Nanobody design against isocitrate dehydrogenase

The target was NADP(+)-dependent isocitrate dehydrogenase from Enterobacteriaceae.

Target sequence, possibly a single domain: MESKVVVPAEGKKITLQNGKINVPHNPIIPFIEGDGIGVDVTPAMLKVVDAAVEKAYKGERKISWMEIYTGEKSTHVYGQDVWLPAETLDLIRDYRVAIKGH

Starting nanobody, numbered sequentially along the chain: QLQLVESGGGLVQPGGSLRLSCEASGFTLSDYNNYWYRQAPGKQRELVAFISKGGSTKYADSVKGRFTISRDNAKNTVYLQMNSLRPEDTAIYYCVTLFEIGMILTVYWGKGTPVTVSS

Co-folded model of the target and the binder:
């Protein structure tokens, strides 16, 4: 199965080394839009987080968001009965964390 | 430390039954969504069964009516009862817990337990 996720051109993975989390200045963080109101709320949530990060670090750090899929949106991207693709779980594990809109 | 340990796999004849167990330590399984995935030789991993923290279940079409996911909260264990087994059910079966804390998601996979259905 071909990957349906677009990895951002900029940014680096959060890494785990000897039990310690290393967060780069421009981390790639997966996000899931969510179903229902999540379609509307998630873009606003990302903007709020982006603004908070810009303010906290005086524009020296930023997040590179990467959309991953579950639920109804996943069935449109991957196929009718694929509401939690293994790729989504692999990316959550590999990128250490993900954020889900409601 | 957090652990998911699967057991109960083995060799079984077509039409037979197996019960897989996934025991968690270091966290309470019933606080989270729990899944069984499988990977047949040369294939991608696929979702087999799901049980929500609220107890709702869902199954892949290929196993509906033959497999049952359940949870024993006192034993902190999730089960997969597999009946009427077919050769195409041959795979490594993985227990997965998706941690959702607020809007933050992380995931933990077990090591897997092999199941072979062969005459």

All structures and effects on binding described here were computed predictions, plausible but never measured.

1. The first step mutated binder Tyr35 to Trp in CDR1, and Glu100 to Tyr and Ile104 to Arg in CDR3. Tyr35 had rested against target Trp83 and Leu84, Glu100 had grazed target Lys100, and Ile104 had covered target Val97. The variant was predicted to bind far worse than the starting design, which remained the current lead. No reliable pose emerged. A bulkier ring or a new charge may have disrupted the hydrophobic contacts.

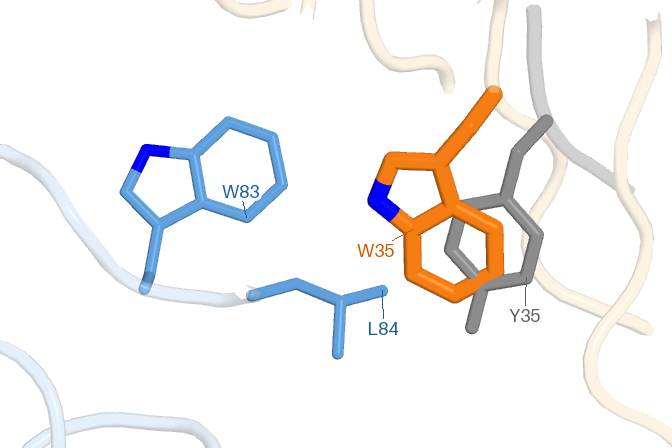
Tyr35 to Trp beside target Trp83 and Leu84, with the old side chain gray, the new one orange and target residues blue. Each close-up shows one of several predicted models, with close polar atoms joined by dashes; the text follows the consensus of the predictions, so the two can differ.

2. In CDR3, Met103 to Asn was paired with Leu105 to Ile. Met103 had touched target Met45 and shared a backbone hydrogen bond with target Lys100. Leu105 had sat among target Ile92, Ala98 and Lys100, bonded backbone to backbone with Ala98. Predicted binding was about the same, and neither mutation was kept. Asn103 exchanged the Met45 contact for another hydrogen bond to the Lys100 backbone, perhaps an even trade, while Ile105 preserved leucine's contacts.

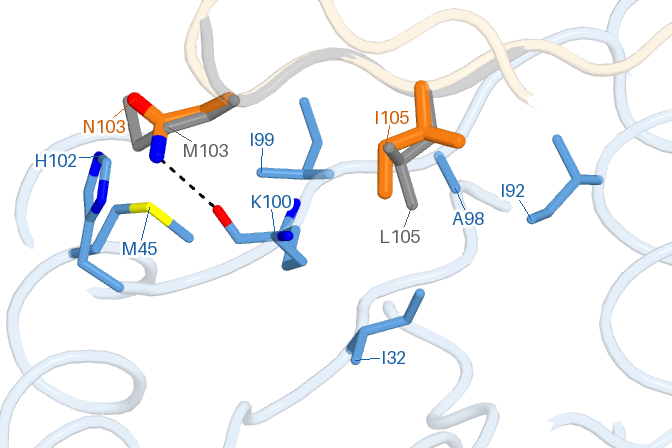
Met103 to Asn and Leu105 to Ile, with target Met45, Ile92, Ala98 and Lys100.

3. Leu105 to Ile was next combined with Thr106 to Phe, where the binder's threonine had leaned on target Val97. The variant roughly matched the current lead in silico and was set aside. Ile105 again held the same contacts, while Phe106 left Val97 and only brushed target Ile92 and Arg96, apparently burying little of its ring.

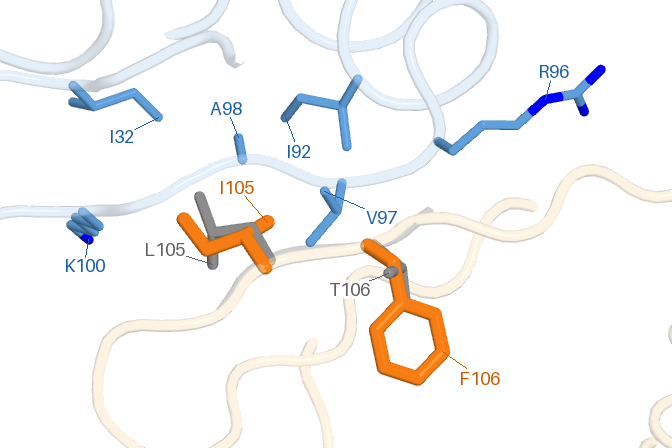
Leu105 to Ile and Thr106 to Phe, with target Ile92, Arg96, Val97 and Ala98.

4. This step changed binder Met103 to Phe, beside target Met45, and Val107 to Pro, where the CDR3 valine had nestled against target Leu89, Ile92 and Arg93. The modelled interface deteriorated sharply, and both were dropped. The binder could not be placed with confidence. Proline restricts the backbone and may have distorted the loop, although the phenylalanine could also have contributed.

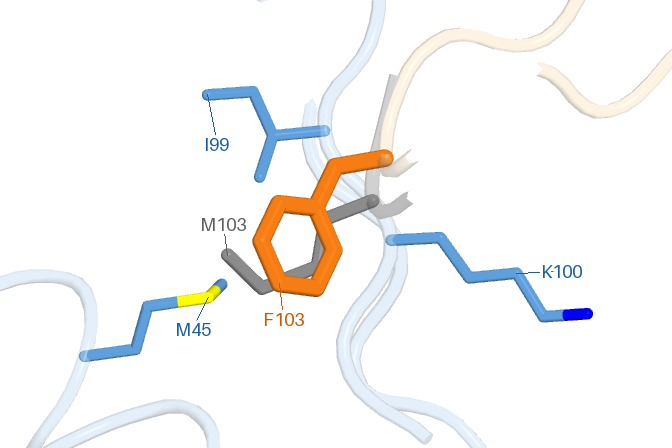
Met103 to Phe, with target Met45, Ile99 and Lys100.

5. Lys58 to Val in CDR2 came with Val107 to Ile. The lysine had lain against target Trp83, and the valine against the patch around target Leu89. The pair underperformed heavily in silico and was discarded. With no dependable pose, the cause stayed open: a shorter residue 58 may have missed Trp83, or position 107 may have lacked room for another carbon.

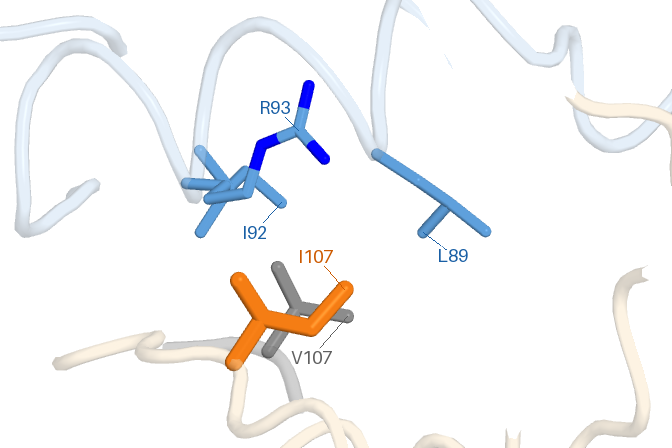
Val107 to Ile, with target Leu89, Ile92 and Arg93.

6. Binder Met103 to Val and Leu105 to Phe altered the residues whose backbones paired with target Lys100 and Ala98. This design was predicted to bind worse, so the current lead stood. Both hydrogen bonds survived, Val103 met target Ile99 instead of Met45, and Phe105 additionally reached target Ile32. The contacts did not clearly explain the decline, though the ring may have fitted less comfortably than an aliphatic chain.

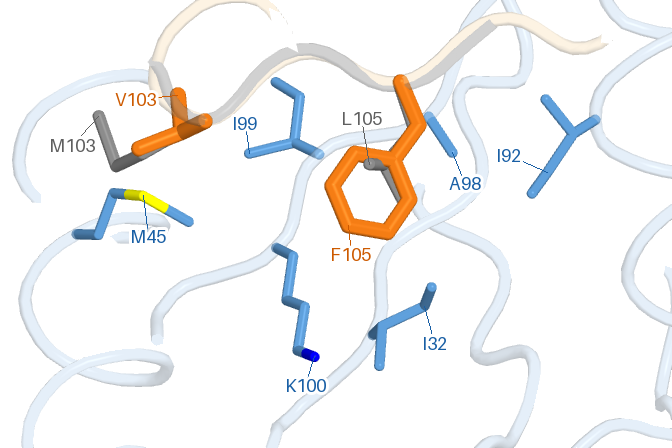
Met103 to Val and Leu105 to Phe, with target Ile32, Met45, Ile92 and Ile99.

7. Three CDR3 mutations came together: Val96 to Thr, Leu98 to Val and Val107 to Ile. Val96 had skimmed target Leu89, Leu98 had skimmed target Leu89 and Ile92, and Val107 had pressed on both. Predicted binding fell steeply, and none was retained. No trustworthy pose was found. Sharing Ile107 with step 5 cast suspicion on that residue without isolating it.

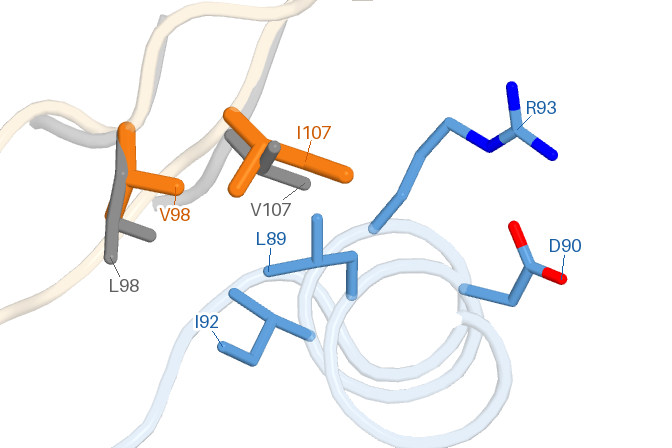
Val107 to Ile and Leu98 to Val, with target Leu89, Asp90, Ile92 and Arg93.

8. Binder Val96 to Met and Glu100 to Asp changed residues in marginal contact with target Leu89 and Lys100, respectively. The variant underperformed the current lead in silico and was not kept. Met96 settled against Leu89 and Asp100 formed a salt bridge with Lys100, but binder Leu105 lost its packing against target Ala98. The new contacts may have come at the expense of the loop's seating.

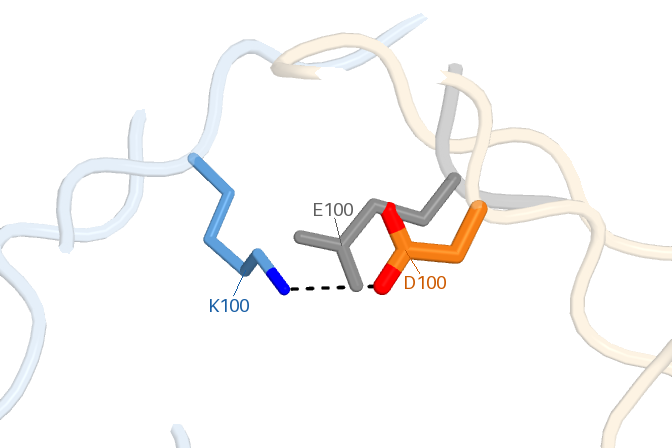
Glu100 to Asp, with target Lys100.

9. Ile104 to Phe and Thr106 to Ile replaced the binder side chains resting on target Val97. The modelled interface was about as good as before, leaving the current lead in place. Phe104 spanned target Val97 and Ile99, whereas Ile106 made only glancing contact with target Ile92 and Arg96. A gain at one position may have offset a loss at the other.

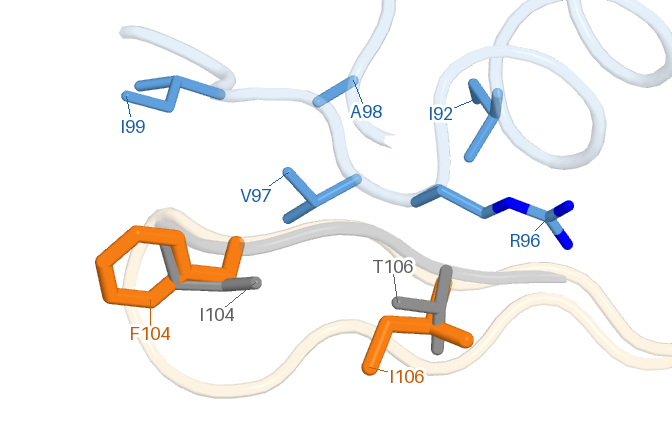
Ile104 to Phe and Thr106 to Ile, with target Ile92, Arg96, Val97 and Ile99.

10. Phe50 to Ile in CDR2 was joined by Leu105 to Gly. Phe50 had contacted target Trp83, and Leu105 had filled the space by target Ile92, Ala98 and Lys100. The design was predicted to bind much worse and was abandoned. It had no credible pose. Glycine removes the side chain and loosens the backbone, a plausible cause, though Ile50 was not tested separately.

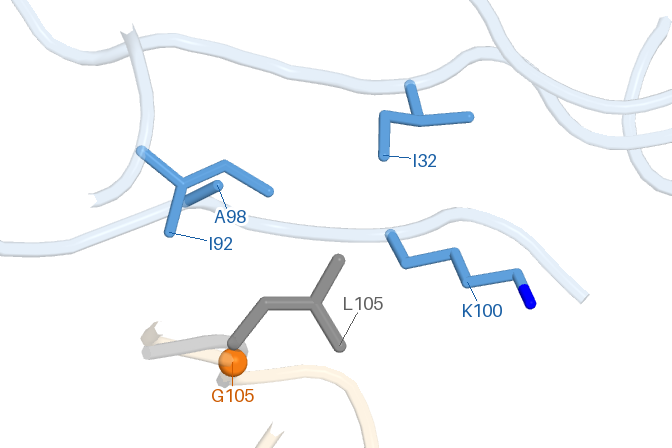
Leu105 to Gly, with target Ile32, Ile92, Ala98 and Lys100.

11. Binder Thr106 to Leu and Val107 to Phe enlarged neighbours that had touched target Val97 and the target's Leu89 helix, respectively. The modelled interface deteriorated severely, and the current lead stayed. The pose was again uncertain. Every replacement of Val107 had accompanied a large drop, suggesting a tight site suited to valine.

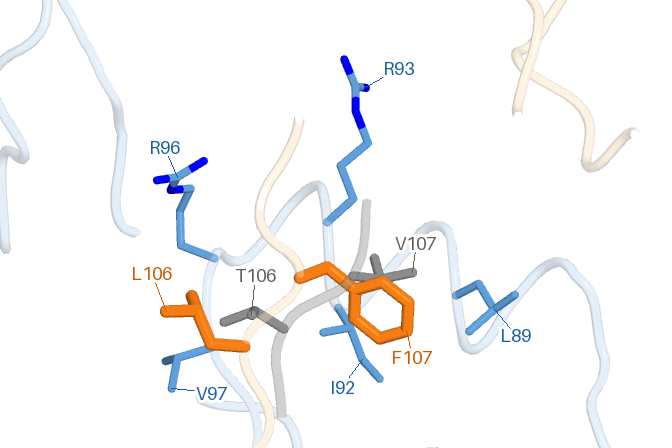
Thr106 to Leu and Val107 to Phe, with target Leu89, Ile92, Arg93 and Val97.

12. Val96 to Ala and Glu100 to His revisited the binder's light contacts with target Leu89 and Lys100. The result underperformed in silico and was not adopted. Ala96 still grazed Leu89, and His100 found no steady partner. Binder Arg45 gained contact with target Ala86, and binder Trp109 a hydrogen bond to target Asp90, so the contacts offered no simple explanation.

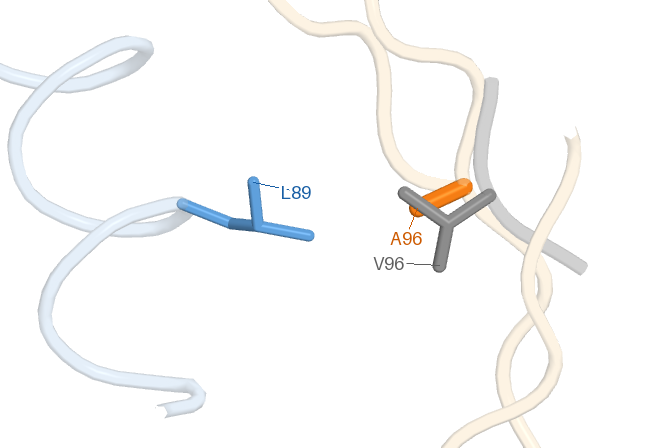
Val96 to Ala, with target Leu89.

13. Tyr32 to Trp in CDR1 accompanied Met103 to Asn and Ile104 to Leu. Tyr32 had made no lasting target contact, while Met103 and Ile104 had lain on target Met45 and Val97. This variant outperformed the starting design in silico and became the current lead. Asn103 kept Met45 and added a hydrogen bond to the target Lys100 backbone, Leu104 extended to target Ile99, and binder Glu100 gained a salt bridge with Lys100. Trp32 had no steady contact either, so any effect from it was presumably indirect.

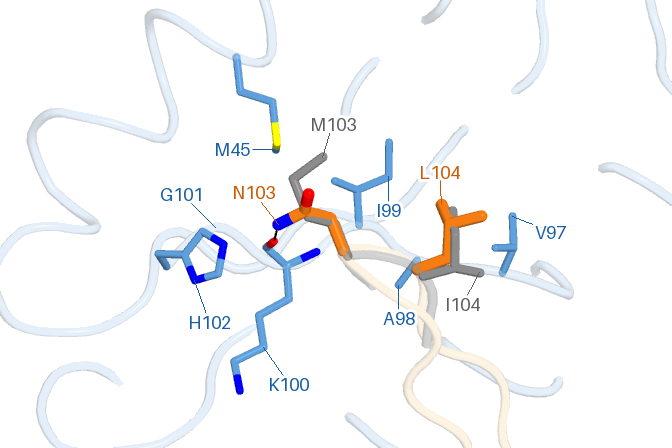
Met103 to Asn and Ile104 to Leu, with target Met45, Val97, Ile99 and Lys100.

14. Binder Asn103 to Met and Leu104 to Ile restored the original residues along target Val97 to Lys100, leaving Trp32 as the only difference from the start. Predicted binding hardly changed, and the current lead kept Asn103 and Leu104. The extra hydrogen bond vanished, and Ile104 only skimmed target Val97, Ala98 and Ile99. That pointed to Trp32 as a source of the preceding gain, for reasons the contacts did not reveal.

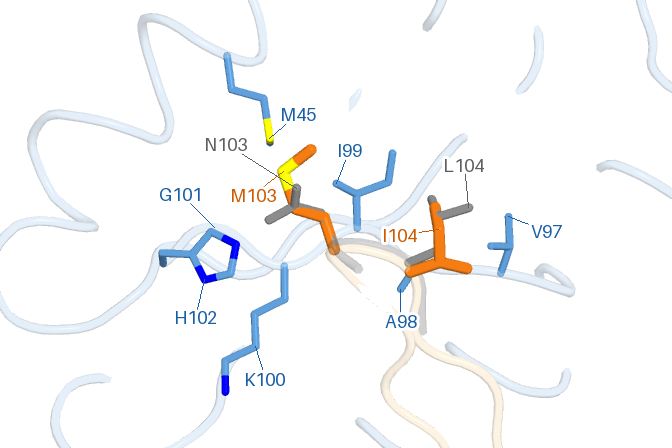
Asn103 to Met and Leu104 to Ile, with target Met45, Val97, Ile99 and Lys100.

15. Leu105 to Ile and Thr106 to Phe, the pair from step 3, were applied to the current lead, where leucine adjoined target Ile92, Ala98 and Lys100 and threonine adjoined target Val97. The modelled interface improved, and both were carried forward. Ile105 retained its contacts and Phe106 now lay on Val97, although binder Val107 lost target Arg93. The mutations from step 13 may have positioned the loop so that the ring could use this hydrophobic surface.

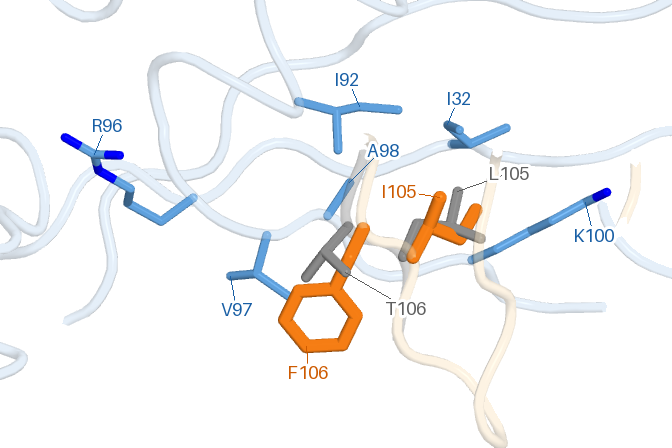
Leu105 to Ile and Thr106 to Phe, with target Ile92, Val97, Ala98 and Lys100.

16. Binder Phe50 to Met was combined with Leu98 to Val. The ring had rested on target Trp83, and the leucine had scarcely reached target Leu89. The design was predicted to bind better and became the current lead. Met50 had no stable contact, but Val98 closed onto Leu89 and binder Arg45 onto target Ala86. Less bulky side chains may have let the target helix sit closer.

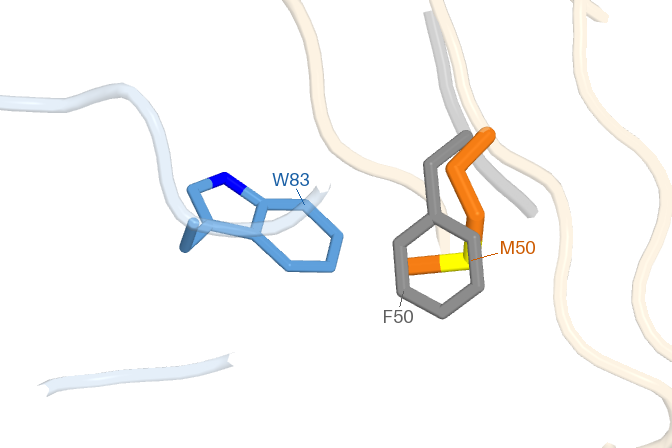
Phe50 to Met, with target Trp83.

17. Tyr35 to Met and Phe106 to Ile removed binder rings that had contacted target Leu84 and Val97. The variant underperformed by a wide margin in silico and was dropped. Met35 only brushed target Leu84 and Leu89, and Ile106 only brushed target Ile92, Arg96 and Val97. Looser packing at these sites probably outweighed new contacts from binder Met50 to target Trp83 and binder Asn103 to target Met45.

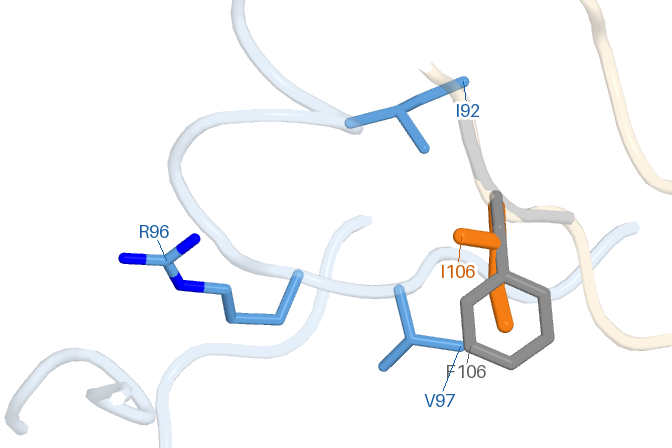
Phe106 to Ile, with target Ile92, Arg96 and Val97.

The best design came from step 16 and carried Tyr32 to Trp, Phe50 to Met, Leu98 to Val, Met103 to Asn, Ile104 to Leu, Leu105 to Ile and Thr106 to Phe. It was predicted to bind far better than the start, with a confidently modelled interface.

Final sequence: QLQLVESGGGLVQPGGSLRLSCEASGFTLSDWNNYWYRQAPGKQRELVAMISKGGSTKYADSVKGRFTISRDNAKNTVYLQMNSLRPEDTAIYYCVTVFEIGNLIFVYWGKGTPVTVSS

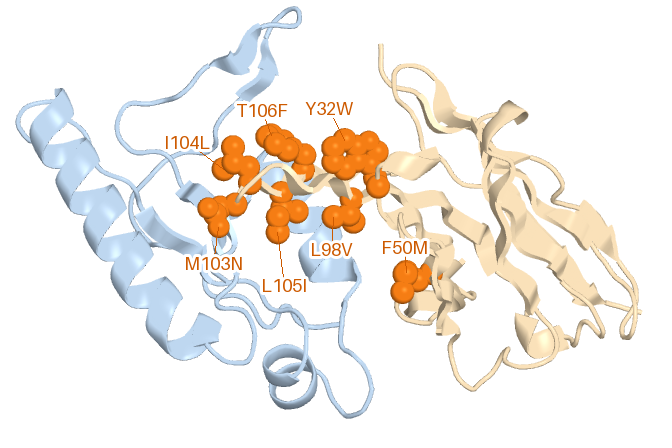
The final complex, with the target pale blue, the binder pale orange and side chains that differ from the start as orange spheres.

The predictions favored a binder whose CDR3 ran alongside the target strand from Val97 to Lys100, held by backbone hydrogen bonds from positions 103 and 105. On the binder, Asn or Met served at 103, a hydrophobic residue at 104, and Ile or Leu at 105. Phe106 covered target Val97, but its pairing with Ile105 helped only after step 13. Binder Trp32 appeared worth keeping despite having no steady contact.

At the target helix around Leu89 and Ile92, the predictions favored compact valines at binder positions 98 and 107, the former introduced together with Met50. Binder Tyr35, Leu47 and Lys58 covered target Trp83 and Leu84. In the framework, Tyr37 hydrogen-bonded to the target Leu84 backbone, Arg45 formed a salt bridge with target Asp90, and Trp109 lay on target Leu89, though none of these three was varied.

The predictions disfavored binders that replaced Val107, Tyr35, Lys58, Val96 or Glu100, or that placed Arg at 104 or Gly or Phe at 105. Each of these mutations came with others, so individual blame remained uncertain. Added contacts alone were a poor guide, since several variants gained them and were still predicted to bind worse.